Design review of a nanobody against quinol monooxygenase YgiN

The target was the quinol monooxygenase YgiN from Burkholderiaceae, possibly a single domain of it.

Target sequence: MQAKIAVIGTLRISPQQVRKVIPHLRTLIEASRLHEGCIAYDVAEDCFEPGVIRVSEIWNDRECLESHISHPDVQPWHAALRSFDVLESRYVVLEVSGANVI

Starting nanobody: QVQLQESGGGSVQAGGSLRLSCVASGSSISSYDMDWYRQAPGKQRELVAGISKDGTELYGDFVKGRFTISRDNAKNTVYLQMDSLKPEDTAVYYCAAIKFLLAFALETYWGHGTQVTVSS

Predicted structure:
Amino acid sequence: MQAKIAVIGTLRISPQQVRKVIPHLRTLIEASRLHEGCIAYDVAEDCFEPGVIRVSEIWNDRECLESHISHPDVQPWHAALRSFDVLESRYVVLEVSGANVI
Amino acid sequence: QVQLQESGGGSVQAGGSLRLSCVASGSSISSYDMDWYRQAPGKQRELVAGISKDGTELYGDFVKGRFTISRDNAKNTVYLQMDSLKPEDTAVYYCAAIKFLLAFALETYWGHGTQVTVSS
Repeated sequence: MQAKIAVIGTLRISPQQVRKVIPHLRTLIEASRLHEGCIAYDVAEDCFEPGVIRVSEIWNDRECLESHISHPDVQPWHAALRSFDVLESRYVVLEVSGANVI
Repeated sequence: QVQLQESGGGSVQAGGSLRLSCVASGSSISSYDMDWYRQAPGKQRELVAGISKDGTELYGDFVKGRFTISRDNAKNTVYLQMDSLKPEDTAVYYCAAIKFLLAFALETYWGHGTQVTVSS
């Protein structure tokens, strides 16, 4: 596995909106997994914090992540996200020296 | 950093119209999604309208076709045309510029706000 970029993130929205955001997330995830260099693109609800969504992404390299960010498939998600009450958005991009499946 | 300055607020009778402007400096708005928010005393700030970099528009449910957002990238300006104003539209209106750093990560830059007052 050749992976140089990991993304770990948190999106907090109003708990009442989680069910409404899921169809938009499904669309984003399905499209993103087909983008060049996407190794993993995972989104989950936090078990203990209502409204908190955890995001994990793995990319071959920074160029692939940058192409993903500007990809037309991401625009519907950006439009949808603006209609939700985003309370917190925090993301870390990690440059990694290697990755092994265990 | 983009800096935003709103104008066009004021007092108007119910049923009247106002046009808000938001002039940006420090960066071109062509790389930002642009929104209008409003906040009435004692209420949470709420989205009024947004227009993406590609021109896609969205509106809060309460707008019901009464407001129109537009952008003029050449003038670095975003507009909110507000028609059929109601007293419940009374609020401070804020312009916001949004830059997506990642699909889920964003930075928001706020204007200082302009007061809109609608008399019954």

The site combined target helices, bearing L25, L28 and much of the stretch from H68 to S83, with strands bearing L11, Y41, V55, E57 and S89 to Y91. Numbering runs sequentially along each chain rather than by an antibody scheme, and every swap was in the binder. All structures and binding changes here are computational predictions, not observations.

The first mutant, F104Y, altered a CDR3 phenylalanine nestled among the target's L11, L25, L28, Y41, V55, W77 and Y91. It came out behind the starting design in the prediction. No reliable pose emerged, but this largely hydrophobic pocket probably accommodated a hydroxyl poorly.

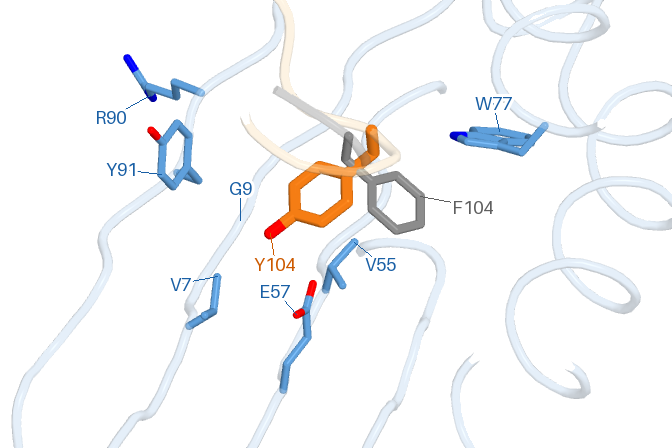
F104Y near the target's V55, E57, W77 and Y91, with the old side chain gray, the new one orange and target residues blue. The close-ups each come from a single predicted structure, whose polar contacts are dashed; the discussion ignores those that don't recur across predictions.

D35A removed a CDR1 salt bridge to the target's R82. The prediction put it level with the start, which remained the running best. Alanine made no lasting contact, though new backbone hydrogen bonds from CDR3 to the target's H78 and S89 may have compensated.

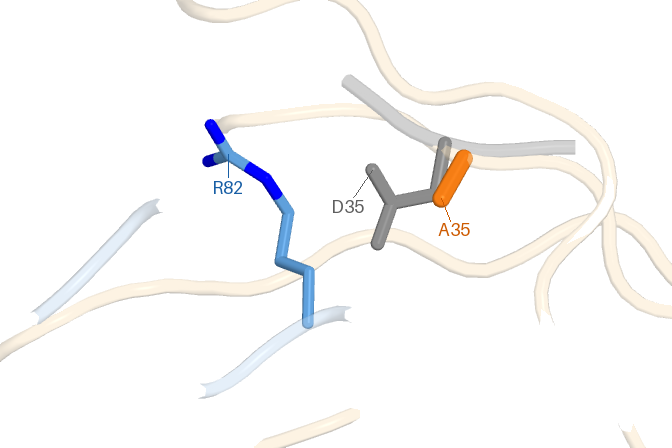
D35A beside the target's R82.

F100T replaced a CDR3 ring lying against the target's H78 and R82. This mutant came out behind, and the model could not place it with confidence. Threonine was probably too small to cover those side chains.

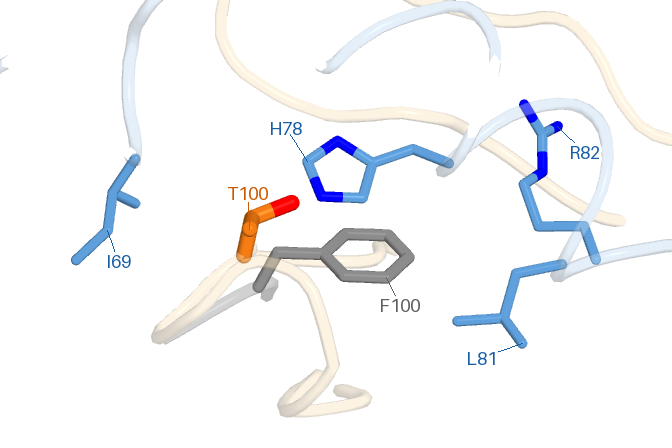
F100T with the target's H78, L81 and R82.

L102S shortened a CDR3 residue that touched the target's L65, I69, Y91 and V93. It came out ahead in the prediction and became the running best. Serine kept I69 and Y91 and gained a backbone hydrogen bond to H78, while binder L106 gained one to the target's S89. A smaller side chain may have let the loop settle better.

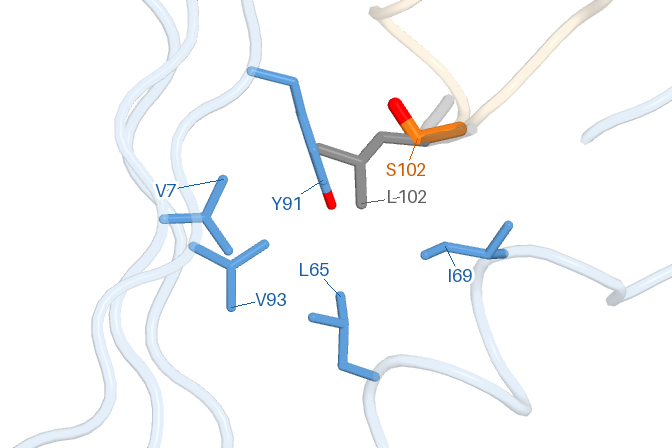
L102S among the target's L65, I69, Y91 and V93.

D33Y+S52T changed a CDR1 aspartate salt-bridged to the target's R82 and a CDR2 serine that only grazed it. The pair fell behind the running best. With no trustworthy pose, this mutant alone could not show which swap was responsible.

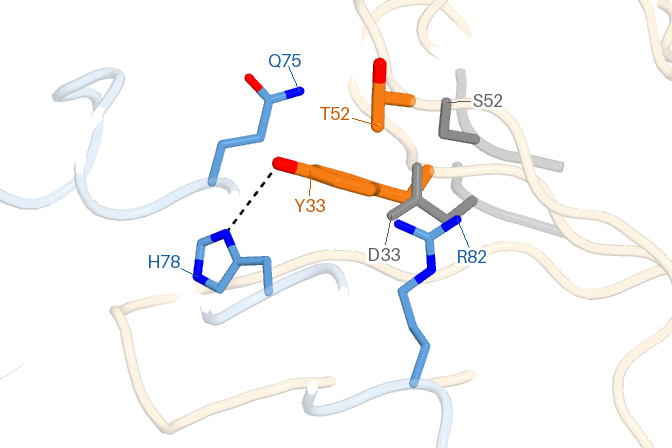
D33Y+S52T near the target's Q75, H78 and R82.

L58I reshaped a CDR2 leucine in faint contact with the target's A79 and R82. The prediction was essentially unchanged, and leucine stayed. Isoleucine rested against R82, apparently to little benefit.

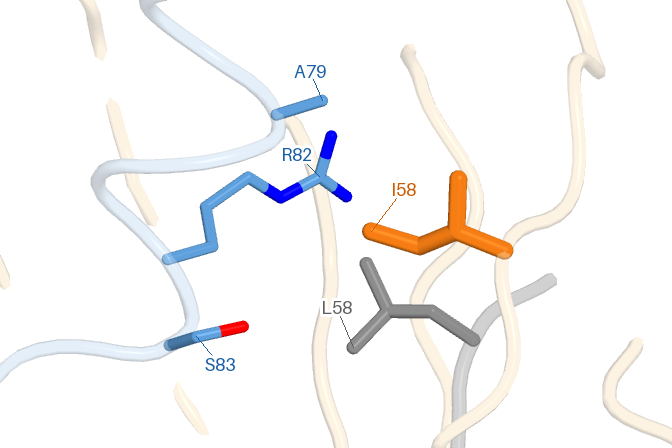
L58I beside the target's A79, R82 and S83.

D33Y was then tried alone, again replacing the aspartate paired with the target's R82. It came out ahead and was carried forward. Tyrosine lay against R82, plausibly because an aromatic face suits arginine, and binder D35 remained to offer a negative charge. The result pointed to S52T as the liability in the earlier pair.

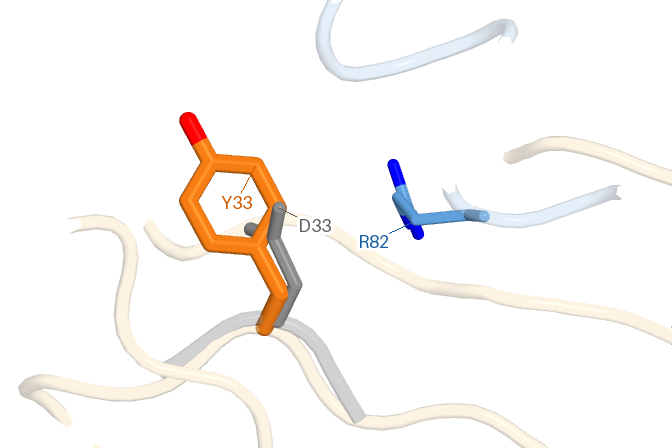
D33Y beside the target's R82.

A103D put an acid in CDR3 where alanine had made only a backbone hydrogen bond to the target's W77. The prediction placed it behind. Aspartate hydrogen-bonded to the target's Y41 and H68 but sat near the like-charged E57, and the loop lost its backbone bonds to H78 and S89 from positions 102 and 106. Those costs may have outweighed the gains.

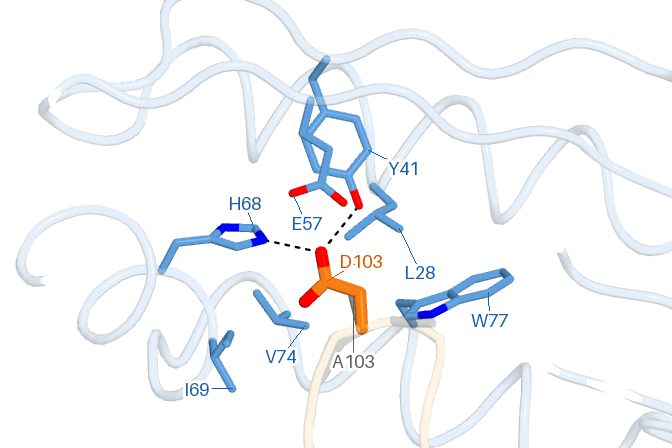
A103D among the target's Y41, E57, H68 and W77.

S102R enlarged the serine that touched the target's I69 and Y91 and bonded through its backbone to H78. It came out far behind. Arginine formed a salt bridge with the target's E66, but approached the positive R62 and lost the H78 bond. Bulk and repulsion were both plausible causes.

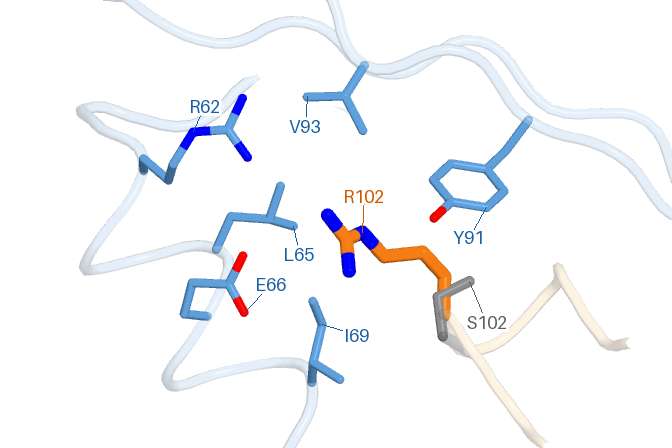
S102R near the target's R62, L65, E66 and I69.

I51L+A103E combined a swap in CDR2, where isoleucine brushed the target's R82, with one at the alanine bonded to W77. Together they came out ahead in the prediction, and both were kept. L51 stayed marginal. E103 hydrogen-bonded to the target's Y41 and H68 and reached L28 and Y91, while binder F104 gained a backbone bond to R90. The longer side chain may have offset its closeness to E57, but neither swap was tested alone.

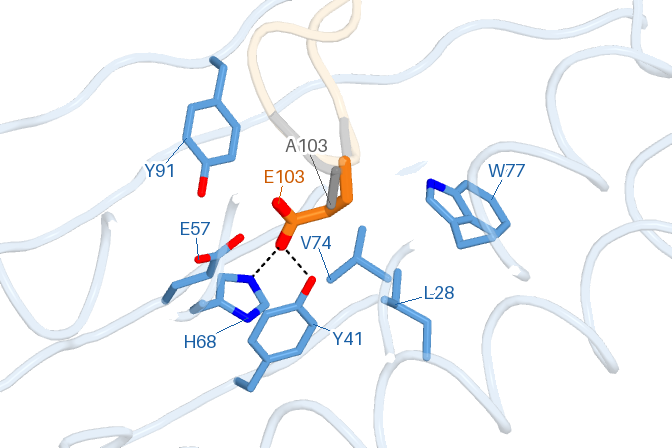
A103E among the target's L28, Y41, E57, H68 and Y91.

S102L+E103A reverted the serine beside the target's I69 and Y91 and the glutamate bonded to Y41 and H68. This mutant landed behind the running best. Leucine regained L65 and V93, but the side-chain bonds from position 103 vanished, as did F104's bond to R90. Extra hydrophobic contact apparently did not make up the loss.

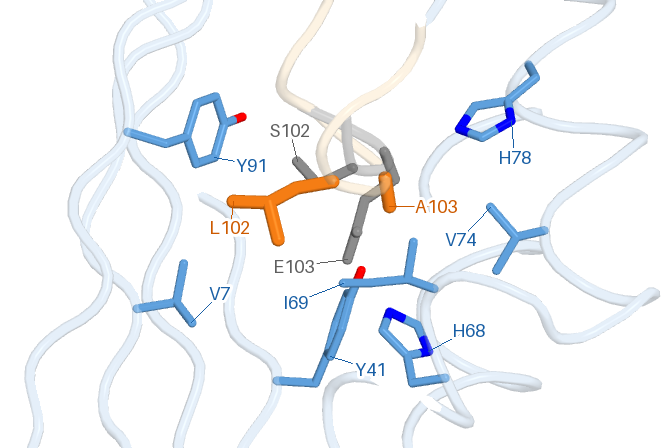
S102L+E103A near the target's Y41, H68, I69 and Y91.

L58I+E103D altered the leucine then touching the target's A79 and shortened that same glutamate. The prediction showed a tie, so neither swap was kept. I58 moved to R82, and D103 held the bonds to Y41 and H68, which perhaps mattered more than the lost contact with L28 and Y91.

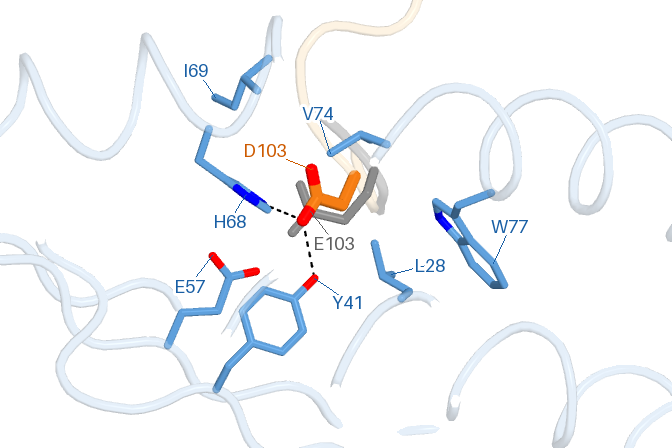
E103D among the target's L28, Y41, E57 and H68.

E103D alone again trimmed the glutamate that reached the target's L28, H68 and Y91. It too came out level, with the same hydrogen bonds at position 103. Since aspartate had earlier trailed alanine, glutamate's length was a doubtful explanation for the gain from I51L+A103E. L51 may have contributed, though its contacts did not show how.

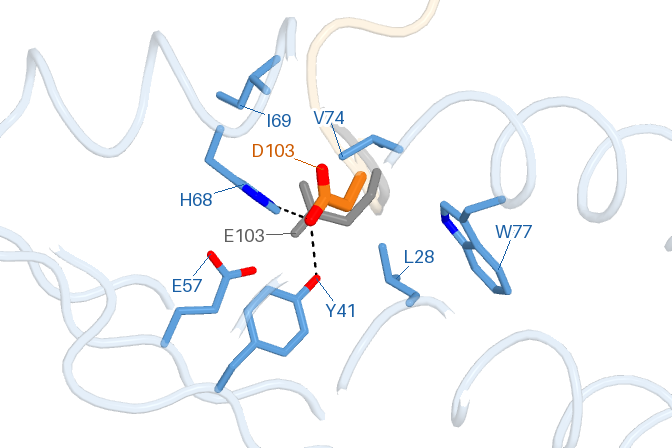
E103D with the target's Y41, H68, V74 and W77.

L58M+L106I changed the leucine against the target's A79 and a CDR3 leucine whose backbone bonded to S89. The pair came out ahead and became the running best. M58 lay along R82, and I106 pressed against L81 and S89. Either could have improved the nonpolar fit.

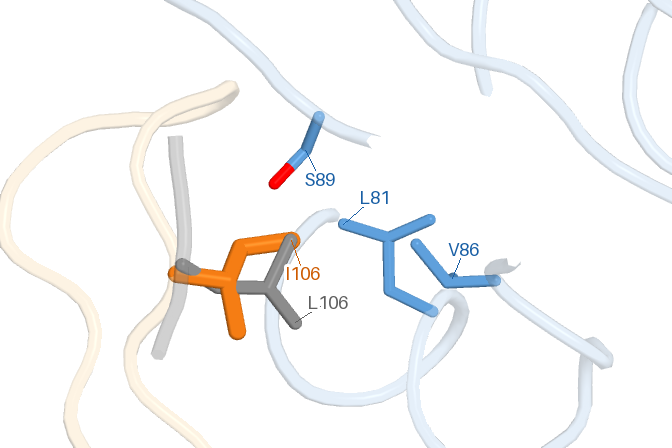
L106I beside the target's L81, V86 and S89.

S102L+I106L put leucine back in place of the serine at the target's I69 and Y91 and the isoleucine at L81 and S89. In the prediction it fell far behind. L102 added L65 and L106 kept L81, but binder E103 lost Y91 and F104 lost its bond to R90. This fitted the idea that bulk at 102 unsettled the loop, although I106L may have shared the blame.

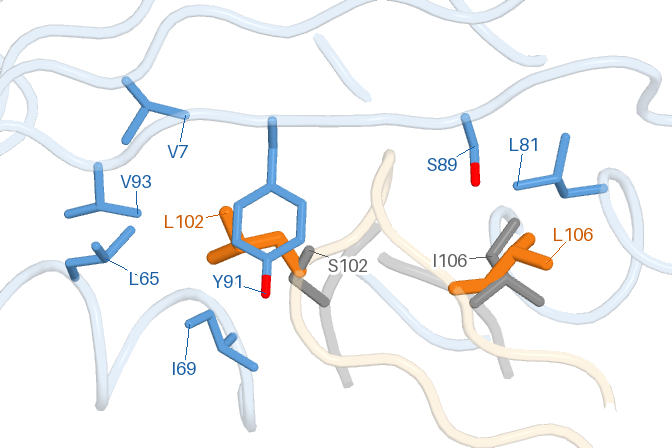
S102L+I106L near the target's L65, I69, L81 and S89.

S52I replaced a serine that by now hydrogen-bonded to the target's R82. It came out far behind. Isoleucine only skimmed A79 and R82, binder M58 slipped off R82, and a salt bridge from binder R45 to the target's D85 disappeared. As with threonine, branching close to the backbone may have fitted poorly.

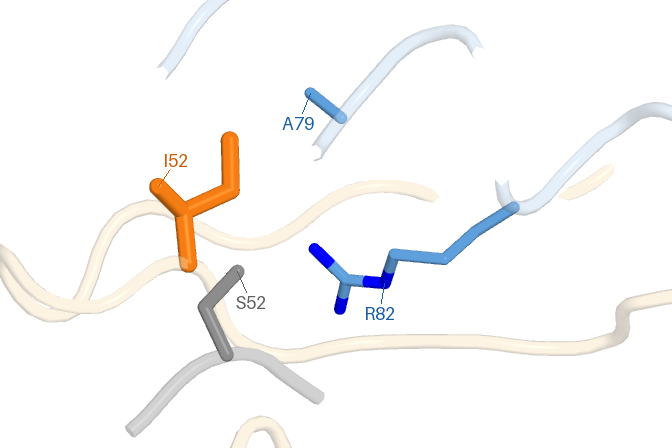
S52I beside the target's A79 and R82.

S102R+E103A changed the serine next to the target's I69 and Y91 and the glutamate then bonded to Y41, H68 and Y91. The prediction left this mutant far behind the running best. Arginine again paired with E66 while nearing R62, and alanine could not make glutamate's side-chain bonds. The earlier S102R result suggested that arginine accounted for much of the drop.

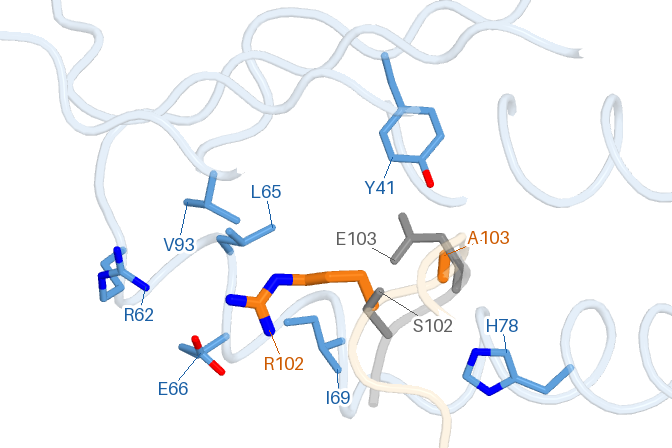
S102R+E103A near the target's Y41, R62, E66 and I69.

S52Q+E103N put amides in place of the serine bonded to the target's R82 and the glutamate bonded to Y41, H68 and Y91. It came out ahead, and both swaps were kept. Q52 hardly met the target, whereas N103 fitted against L28, V74 and W77 and hydrogen-bonded to H68 and H78. Binder Y33 also gained bonds to Q75 and H78. Removing the charge near E57 probably helped, though the swaps were not separated. Giving up serine's bond to R82 was evidently tolerable here.

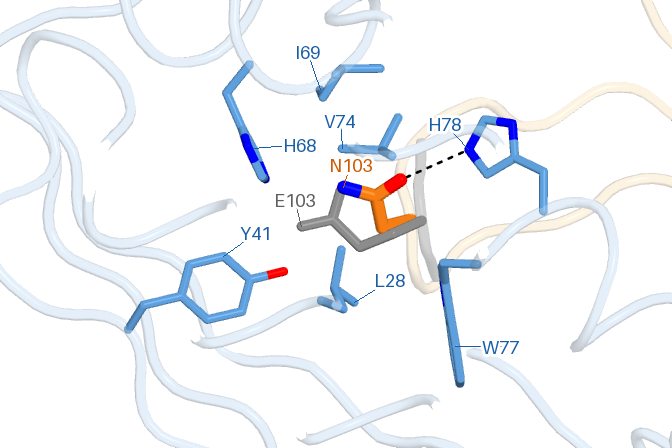
E103N among the target's L28, H68, V74, W77 and H78.

That mutant was the best overall, carrying D33Y+I51L+S52Q+L58M+L102S+E103N's asparagine in place of the original A103, along with L106I. It came out far ahead of the start in the prediction, with a confidently modelled interface.

Final nanobody: QVQLQESGGGSVQAGGSLRLSCVASGSSISSYYMDWYRQAPGKQRELVAGLQKDGTEMYGDFVKGRFTISRDNAKNTVYLQMDSLKPEDTAVYYCAAIKFLSNFAIETYWGHGTQVTVSS

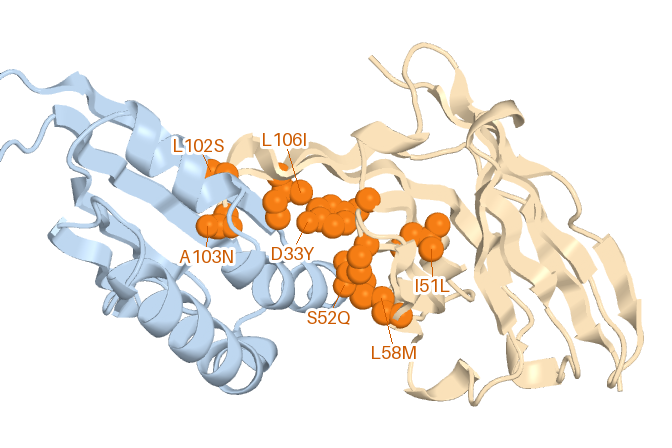
The whole final complex, with the target pale blue, the binder pale orange and side chains that differ from the start as orange spheres.

The predictions favored a binder anchored in two places. One was the hydrophobic pocket around the target's L25, L28, V55, W77 and Y91, which preferred phenylalanine to tyrosine at binder position 104. The other was the target's H78 and R82, best covered by aromatic side chains at binder positions 33 and 100. The salt bridges to R82 mattered less, since D33 and D35 could each be replaced while the other remained.

Around these anchors, the predictions favored a small serine at binder position 102 and a hydrogen-bonding side chain at 103 facing the target's H68, with neutral asparagine in the best design. Methionine at 58, isoleucine at 106, leucine at 51 and glutamine at 52 were supported only as members of pairs. The swaps to avoid, by prediction, were a hydroxyl on F104, threonine in place of F100, leucine or arginine at 102, and threonine or isoleucine at 52.